The target is the DUF5110 domain-containing protein from Candidatus Marsarchaeota.

Target sequence: MAKFDGVKGYLLLEIEKSPNEVTLVFRDNRFLFISAEGGEIVLEGDDVEGSEVEGVSETGGQLEVRFKDGKRLVAKSTVGKLQSESIPE

Starting binder sequence: SRSPREVFREILSNFPLTSEQRRPIYELRRIFVRNGSSGRLSDDDEREALALIAELRRSLDADTADEILRKFAENFGRLIEQVIRRQ

Co-folded model of the target and the binder:
């Protein structure tokens, strides 16, 4: 899927989180927006700022960002599905 | 009412923007977020915001830049007023 091609290979600079929203900010002014439908988001995983994205997987209520150094970040919805958008695509 | 994050996503999604055009929008948002609780821009942040708005108007047309500023005003109205009054 081409959905996350806009962030693959880019350095993660910053994570912005509120209870139901996450924004991942990447080098070259690229962004991954994640939101929960009706619930909250729990972030789990490594300290990933400064690592480059290898890939992104999305299943149901979970989105996993894998990094080239073997680290990972997982966003989980507490009750349902996540919505996500990469800018650019 | 929409959150600051949702307004930011909408700005980036609704306009066909290059990386160089996204940069001043993101930098403006950072300034507005870090000054949001005080409701007032520091002198340094005000100067930086004015420079970023000028860059945005040069890179996009003025009507598009103003539309983006109006969207930011949903969450940062007092800060936007401060910058606009200095123009």
């Amino acid at each position: 899927m081409a959905k996350f091609d806009g962030v693959k290979g880019y350095l993660l600079l910053e994570i912005e989180k509120s209870p139901n929203e996450v924004t991942l900010v990447f080098r070259d002014n690229r962004f991954l927006f994640i939101s929960a439908e009706g619930g909250e988001i729990v972030l789990e995983g490594d300290d990933v700022e400064g690592s480059e994205v290898e890939g992104v997987s999305e299943t149901g209520g979970q989105l996993e960002v894998r990094f080239k150094d073997g680290k990972r970040l997982v966003a989980k919805s507490t009750v349902g599905k996540l919505q996500s958008e990469s800018i650019p695509e | 009412s929409r959150s600051p994050r949702e307004v930011f996503r909408e700005i980036l999604s609704n306009f066909p923007l290059t990386s160089e055009q996204r940069r001043p929008i993101y930098e403006l948002r950072r300034i507005f977020v870090r000054n949001g609780s005080s409701g007032r821009l520091s002198d340094d942040d005000e100067r930086e915001a004015l420079a970023l708005i000028a860059e945005l108007r040069r890179s996009l047309d003025a009507d598009t830049a103003d539309e983006i500023l109006r969207k930011f005003a949903e969450n940062f109205g007092r800060l936007i007023e401060q910058v606009i009054r200095r123009q």

All structures and all effects on binding described here are computed predictions; none has been measured.

Trial 1 introduces the mutations R22V and R23Y into helix 2 of the binder. With R22V and R23Y applied, binding to the target is presumably much reduced, and the parent sequence stands. In the parent, the side chain of binder Arg22 hydrogen-bonds to the backbone of target Asn29 and lies against that residue, close to the like charge of target Arg30, while binder Arg23 also rests on Asn29. The model finds no dependable placement for the mutant, so its new contacts cannot be read. Valine cannot replace the hydrogen bond of Arg22, which may contribute to the loss, but the two mutations are not separated.

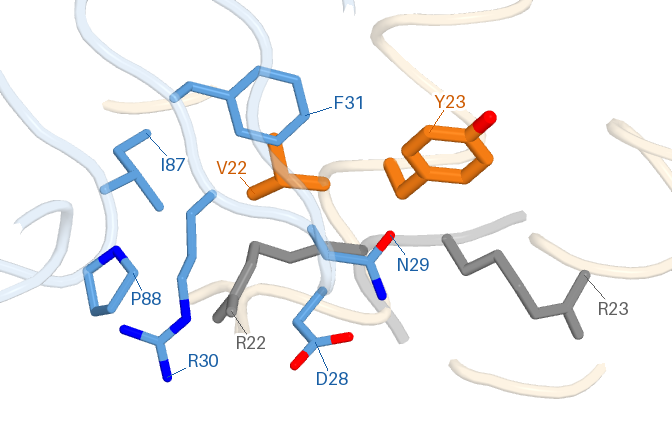
Close-up of R22V and R23Y with target residues Asp28, Asn29, Arg30, Phe31, Ile87 and Pro88; the old side chains are gray, the new ones orange and the target's residues blue. Only one of the repeated predictions is pictured each time, with dashes for its possible hydrogen bonds; the text goes by what most predictions agree on, which may be fewer bonds.

Trial 2 combines R5K in helix 1 with R23I in helix 2. The pair R5K and R23I is predicted to weaken binding to the target severely, so neither mutation is kept. Binder Arg5 sits against target Glu21 and Phe33 and hydrogen-bonds through its side chain to the backbone of Ile34; binder Arg23 leans on Asn29. Lysine preserves the positive charge at position 5, whereas isoleucine removes it at position 23. Again the predicted complex is too uncertain to show which contacts survive, and the contacts do not explain the result.

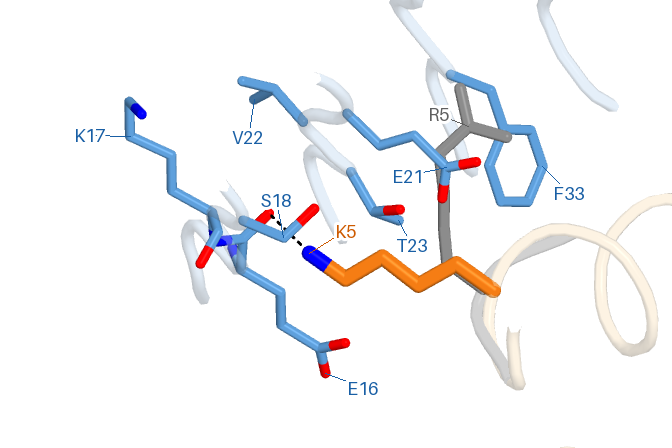
Close-up of R5K with target residues Glu16, Lys17, Ser18, Glu21, Val22, Thr23 and Phe33.

Trial 3 pairs L12F in helix 1 with S19T at helix 2. Should the binder carry L12F and S19T, its predicted affinity for the target will fall steeply; the parent sequence is retained. Binder Leu12 fills a hydrophobic area formed by target Phe31, Phe33 and Ile87. Binder Ser19 hydrogen-bonds to the side chains of Asp28 and Asn29 and to the backbone of Asp28, and its own backbone makes a further hydrogen bond to Asn29. Both replacements are bulkier while keeping the general character of the original, so a problem of fit is possible. Without a trustworthy pose for the mutant, that remains a conjecture.

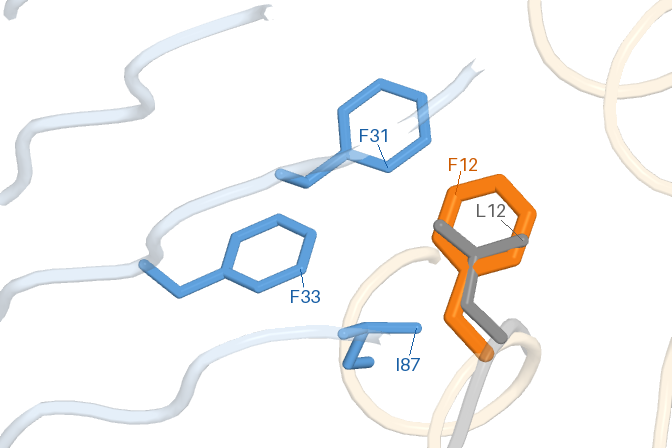
Close-up of L12F, with the variant laid onto the earlier design's pose, beside target residues Phe31, Phe33 and Ile87.

Trial 4 tests F8Y and R9K, neighbours in helix 1. Honestly, the F8Y and R9K mutant looks like a large step backward in the modelling, and the parent sequence is unchanged. Binder Phe8 contacts target Phe31 and Phe33, but Tyr8 keeps only Phe33. Lys9 reproduces what Arg9 does, touching Phe33 and Glu85 and forming a salt bridge with Glu85. Elsewhere, binder Ser3 loses its hydrogen bond to Glu21 and Arg22 its packing against Asn29. The added hydroxyl of tyrosine may suit the greasy surroundings of position 8 less well, although the shared trial cannot assign the loss to it.

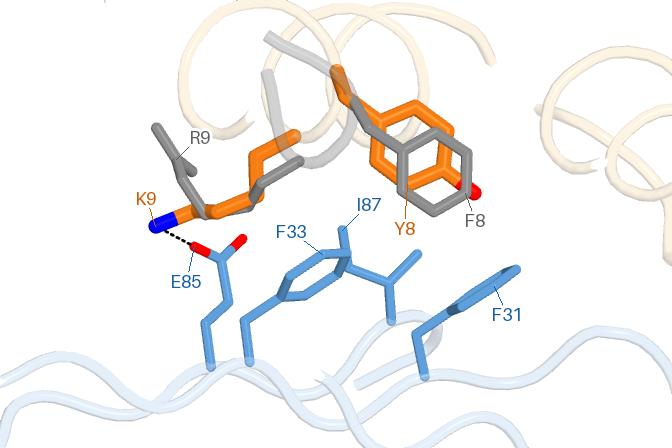
Close-up of R9K and F8Y with target residues Phe31, Phe33, Glu85 and Ile87.

Trial 5 joins F8L in helix 1 to R22M in helix 2. Benchmarked against the parent sequence, the F8L and R22M variant ranks far lower for predicted binding and is set aside. Phe8 offers an aromatic ring to target Phe31 and Phe33, and Arg22 supplies the hydrogen bond to the backbone of Asn29. Leucine is still hydrophobic but has no ring, and methionine has no charge. The loss of these features is a plausible cause, yet the mutant's position on the target is not predicted reliably enough to test it.

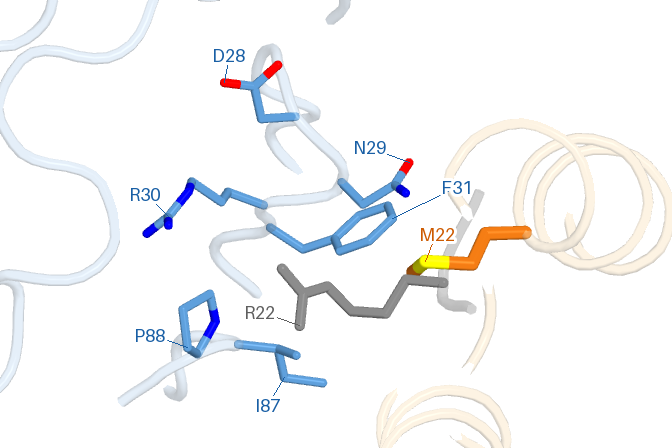
Close-up of R22M with target residues Asp28, Asn29, Arg30, Phe31, Ile87 and Pro88.

Trial 6 changes two polar positions of helix 1, with R9Q and S13T. With R9Q and S13T applied, binding to the target is presumably far weaker, and the parent sequence carries on. Arg9 forms a salt bridge with target Glu85 and rests on Phe33; Gln9 has only marginal contact with Ser18 and Glu21. Ser13 hydrogen-bonds to Glu85, but Thr13 holds no lasting contact. Further losses include the Ser3 hydrogen bond to Glu21, the Arg5 contact with Phe33 and the Ser19 hydrogen bond to the backbone of Asp28. Glutamine is neutral and cannot form a salt bridge with Glu85, which probably contributes.

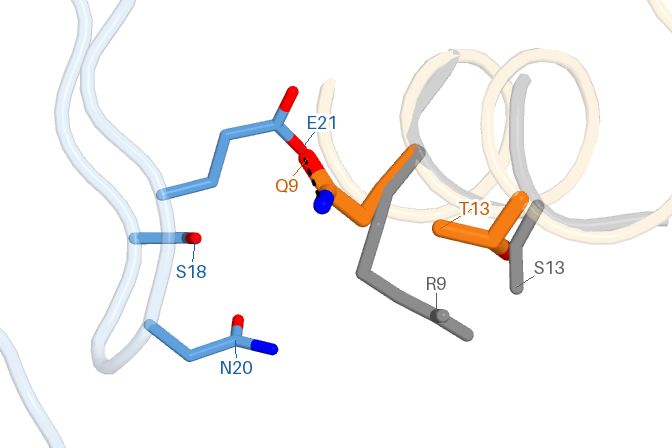
Close-up of R9Q and S13T, with the old binder laid onto the new pose, beside target residues Ser18, Asn20 and Glu21.

Trial 7 places two hydrophobic residues side by side in helix 1, through R5F and E6L. The pair R5F and E6L is predicted to weaken binding to the target greatly, and the parent sequence remains in place. Phe5 gives up the hydrogen bond to the backbone of target Ile34 and the contact with Phe33, spreading instead over Glu16, Lys17, Ser18, Glu21 and Thr23. Leu6, like Glu6 before it, has only slight contact with Glu21. Binder Tyr26 gains a hydrogen bond to Glu16. Phenylalanine has no polar side-chain group to satisfy this largely polar surface, which may be why its wider contact brings no predicted benefit.

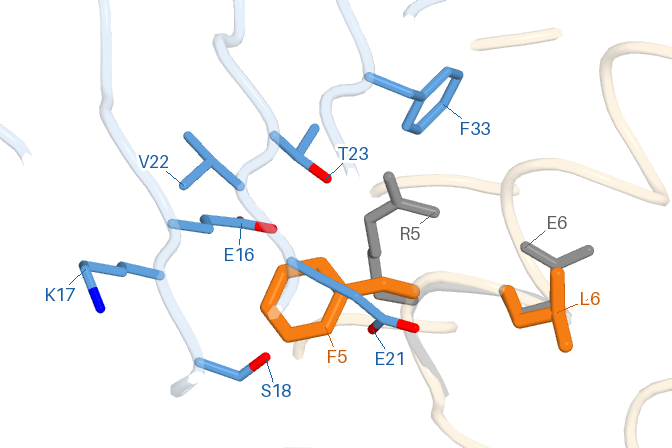
Close-up of R5F and E6L with target residues Glu16, Lys17, Ser18, Glu21, Val22, Thr23 and Phe33.

Trial 8 returns to helix 1 with R5Q and S13R. Should the binder carry R5Q and S13R, its predicted affinity for the target will rise; both mutations are carried forward in a new parent sequence. Gln5 stays against target Glu21 and Phe33, keeps the side-chain hydrogen bond to the backbone of Ile34, and adds others to the backbone of Val22 and to Thr23. Arg13 replaces the hydrogen bond of Ser13 to Glu85 with a salt bridge. Binder Arg30 also gains a salt bridge with Glu14, while binder Glu6 now lies near the like charge of Glu21. The added positive charge beside Glu85 is a likely contributor, but the trial does not separate it from R5Q.

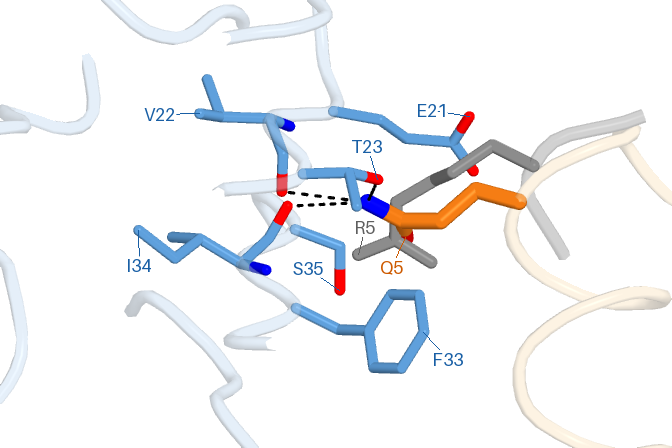
Close-up of R5Q with target residues Glu21, Val22, Thr23, Phe33, Ile34 and Ser35.

Trial 9 applies R22I and R29S to helix 2 of this new parent. Honestly, the R22I and R29S mutant looks like a major step backward in the predictions, so both arginines are kept. In the parent, Arg22 hydrogen-bonds to the backbone of target Asn29 and now touches Pro88, still near Arg30; Arg29 forms a salt bridge with Glu16. Neither isoleucine nor serine carries the charge needed for that salt bridge or a comparable one, a plausible source of the loss. The mutant's own contacts cannot be judged, because its predicted binding arrangement is unreliable.

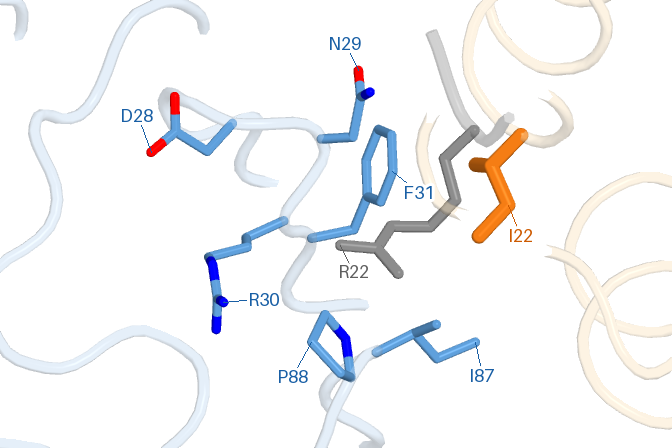
Close-up of R22I with target residues Asp28, Asn29, Arg30, Phe31, Ile87 and Pro88.

Trial 10 combines L12M in helix 1 with R29F in helix 2. Benchmarked against the parent sequence, the L12M and R29F variant ranks far lower for predicted binding, and neither mutation is adopted. Met12 touches the same target residues as Leu12: Phe31, Phe33 and Ile87. Phe29, by contrast, has no lasting contact where Arg29 forms a salt bridge with Glu16. Binder Gln5 loses its hydrogen bond to the backbone of Ile34, and Arg22 exchanges Pro88 for Phe31. The missing salt bridge at position 29 may matter, since phenylalanine is uncharged, though a cost from L12M is not excluded.

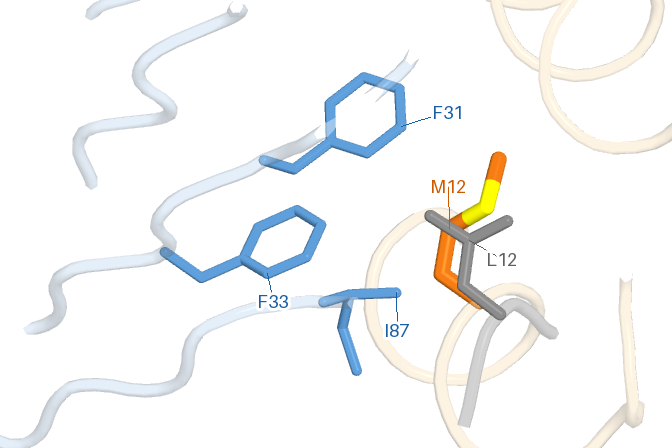
Close-up of L12M with target residues Phe31, Phe33 and Ile87.

Trial 11 makes the mutations S19R and Y26L in helix 2. With S19R and Y26L applied, binding to the target is presumably much poorer, and the parent sequence is preserved. Ser19 supplies the hydrogen bonds to target Asp28 and Asn29, and Tyr26 combines a hydrogen bond to Glu14 with contact against Val25 and Phe31. Leucine can offer a hydrophobic surface but not that hydrogen bond, a possible part of the penalty. No reliable pose emerges for the mutant, so the fate of either site is unknown.

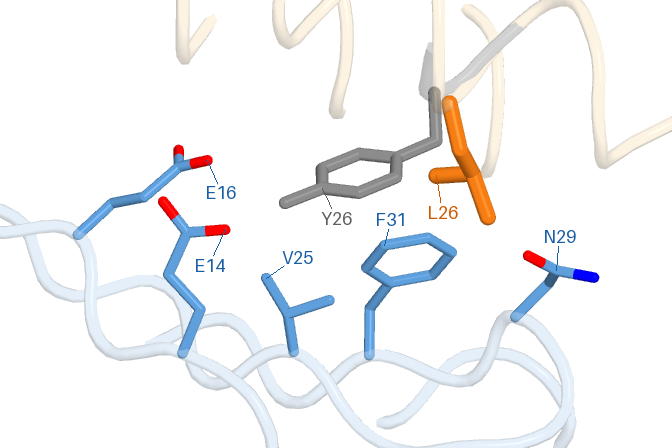
Close-up of Y26L, with the variant laid onto the earlier design's pose, beside target residues Glu14, Glu16, Val25, Asn29 and Phe31.

Trial 12 introduces R22F and Y26H, also in helix 2. The pair R22F and Y26H is predicted to weaken binding to the target markedly, by a large margin, and is not retained. Phe22 rests on target Asn29 but lacks the hydrogen bond to its backbone and the contact with Pro88. His26 keeps Phe31 while losing Val25 and the hydrogen bond to Glu14. Binder Ser19 also loses its hydrogen bonds to Asp28, and Arg9 its packing against Glu85. The loss of polar contacts at both mutated positions probably contributes.

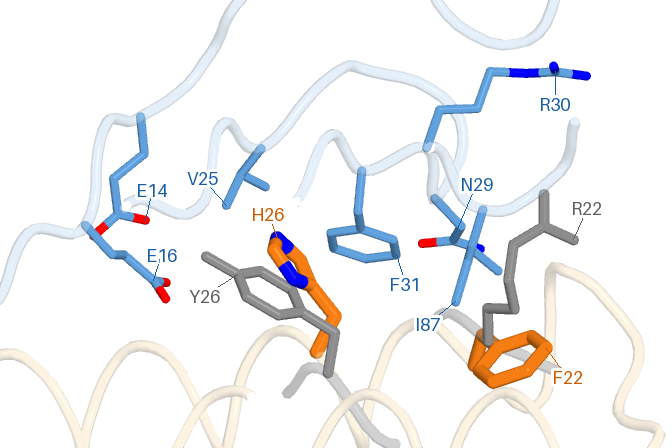
Close-up of R22F and Y26H with target residues Glu14, Glu16, Val25, Asn29, Arg30, Phe31 and Ile87.

Trial 13 tests Q5N in helix 1 together with R22I in helix 2. Should the binder carry Q5N and R22I, its predicted affinity for the target will drop sharply; Gln5 and Arg22 stay. Asn5 hydrogen-bonds to target Glu21 and Thr23 but loses the backbone of Val22 and Ile34 and the packing on Phe33. Ile22 touches Asn29 and Phe31 without the former hydrogen bond. Elsewhere, Glu6 is no longer close to Glu21, Ser19 loses its hydrogen bond to the Asp28 side chain, and Arg23 leaves Asn29. Asparagine is shorter than glutamine, which may limit its reach, but R22I could account for part or all of the decline.

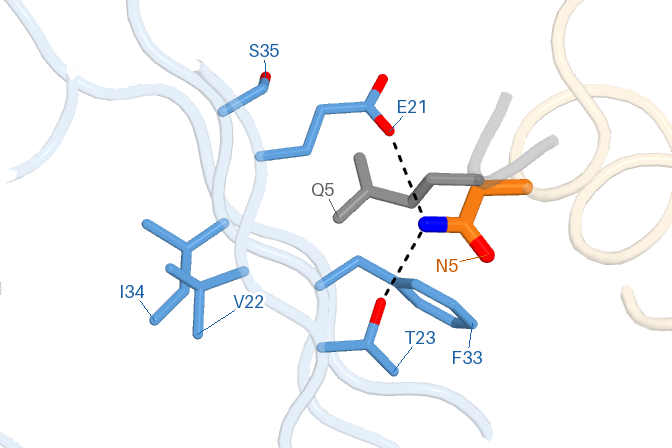
Close-up of Q5N with target residues Glu21, Val22, Thr23, Phe33, Ile34 and Ser35.

Trial 14 brings together E6A in helix 1 and R29H in helix 2. Honestly, the E6A and R29H mutant looks like an improvement in predicted binding, and both mutations enter the parent sequence. Ala6 removes a negative charge close to target Glu21, and its backbone now hydrogen-bonds to that residue. His29 exchanges the salt bridge with Glu16 for a hydrogen bond and direct packing. Gln5 shifts as well, gaining contacts with Glu16 and Ser18 while giving up Phe33 and the backbone of Val22 and Ile34. Relief of like-charge repulsion at position 6 is a reasonable partial explanation, but the share of each mutation is unresolved.

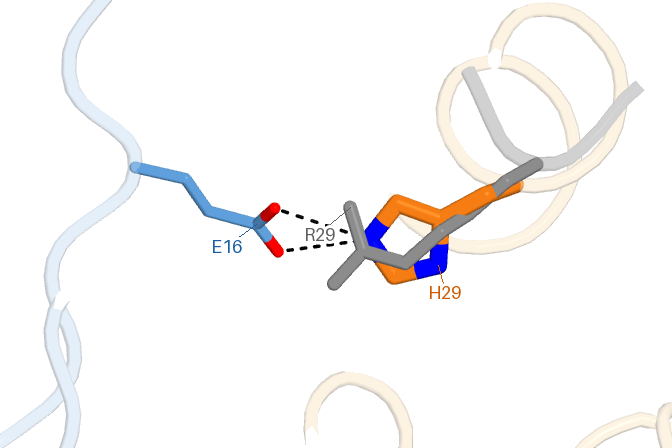
Close-up of R29H with target residue Glu16.

Trial 15 applies Q5K and R9Y to helix 1. Benchmarked against the parent sequence, the Q5K and R9Y variant ranks far lower for predicted binding, and the parent is unaltered. Lys5 rests on target Glu21 but makes none of the hydrogen bonds that Gln5 forms with Ser18, Thr23 and the backbone of Glu16. Tyr9 touches Phe33, Glu85 and Ile87 and hydrogen-bonds to Glu85, in place of the salt bridge from Arg9. Ser19 gains contact with Asp28, whereas His29 loses both its interactions with Glu16. The lost hydrogen bonds around position 5 may weigh more than the added aromatic contact.

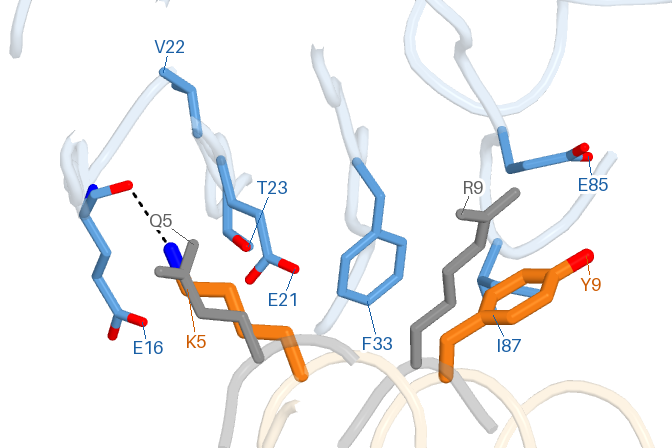
Close-up of Q5K and R9Y with target residues Glu16, Glu21, Val22, Thr23, Phe33, Glu85 and Ile87.

Trial 16 pairs Q5V with F8Y, again in helix 1. With Q5V and F8Y applied, binding to the target is presumably reduced, plainly but less drastically than in trial 15, and the parent sequence is kept. Val5 contacts target Glu21 and Phe33 but forms no hydrogen bonds. Tyr8 still covers both Phe31 and Phe33, as Phe8 does, and His29 loses its packing against Glu16. Valine has no polar side-chain group with which to replace the hydrogen bonds of Gln5, a likely contributor, though F8Y may also carry a cost.

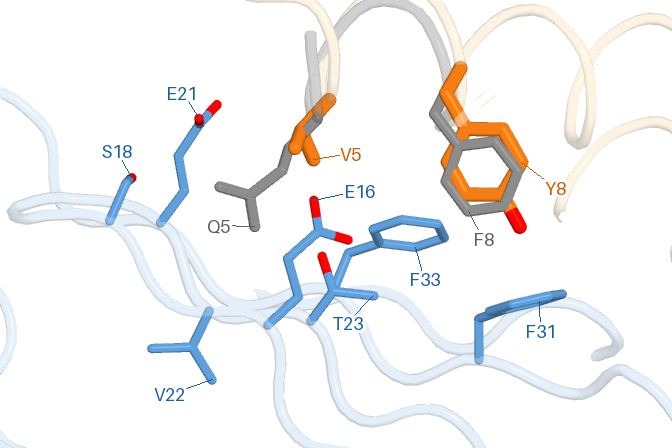
Close-up of Q5V and F8Y with target residues Glu16, Ser18, Glu21, Val22, Thr23, Phe31 and Phe33.

The best predicted design is therefore the parent established in trial 14, which differs from the starting binder by R5Q, E6A, S13R and R29H.

Final binder sequence: SRSPQAVFREILRNFPLTSEQRRPIYELHRIFVRNGSSGRLSDDDEREALALIAELRRSLDADTADEILRKFAENFGRLIEQVIRRQ

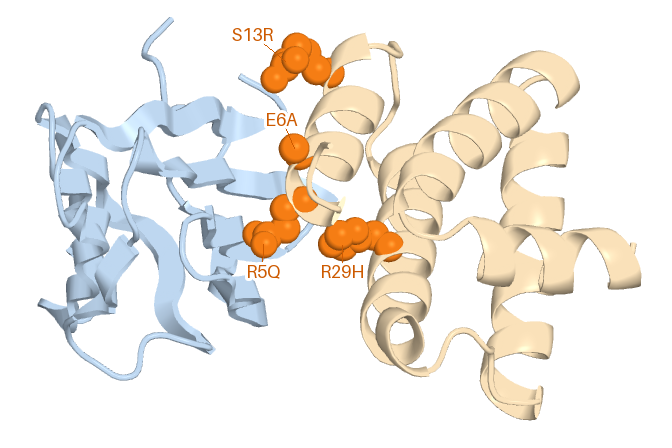
The whole final complex, with the target pale blue, the binder pale orange and the side chains that differ from the start shown as orange spheres.

Taken together, the predictions favor a binder that sets a small hydrophobic core within a ring of matched polar contacts. The core faces target Phe31, Phe33 and Ile87, where binder Phe8 and Leu12 serve best among the residues tried. Tyr26 extends it towards Val25 and adds a hydrogen bond to Glu14. Even conservative replacements here accompany losses, although always alongside a second mutation.

Around this core, the target's acidic residues favor positively charged or hydrogen-bonding partners. Arg9 and Arg13 suit Glu85, and Arg30 pairs with Glu14. At position 29, histidine is compatible with Glu16 in the best design, whereas serine and phenylalanine appear only in weaker variants. Position 5 favors glutamine, whose side chain is polar, uncharged and long enough to hydrogen-bond along the strand surface; lysine, phenylalanine, asparagine and valine all occur in variants predicted to be worse. At position 6, small alanine avoids placing a negative charge near Glu21.

At the loop around Asp28 and Asn29, the predictions favor keeping Ser19, Arg22 and Arg23. Every hydrophobic replacement of Arg22 accompanies a large predicted loss, despite the nearby like charge of target Arg30. The patterns to avoid are hydrophobic side chains in place of these polar contacts and the loss of charge opposite Glu85. Because every trial changes two positions, these preferences describe combinations more securely than they do single residues.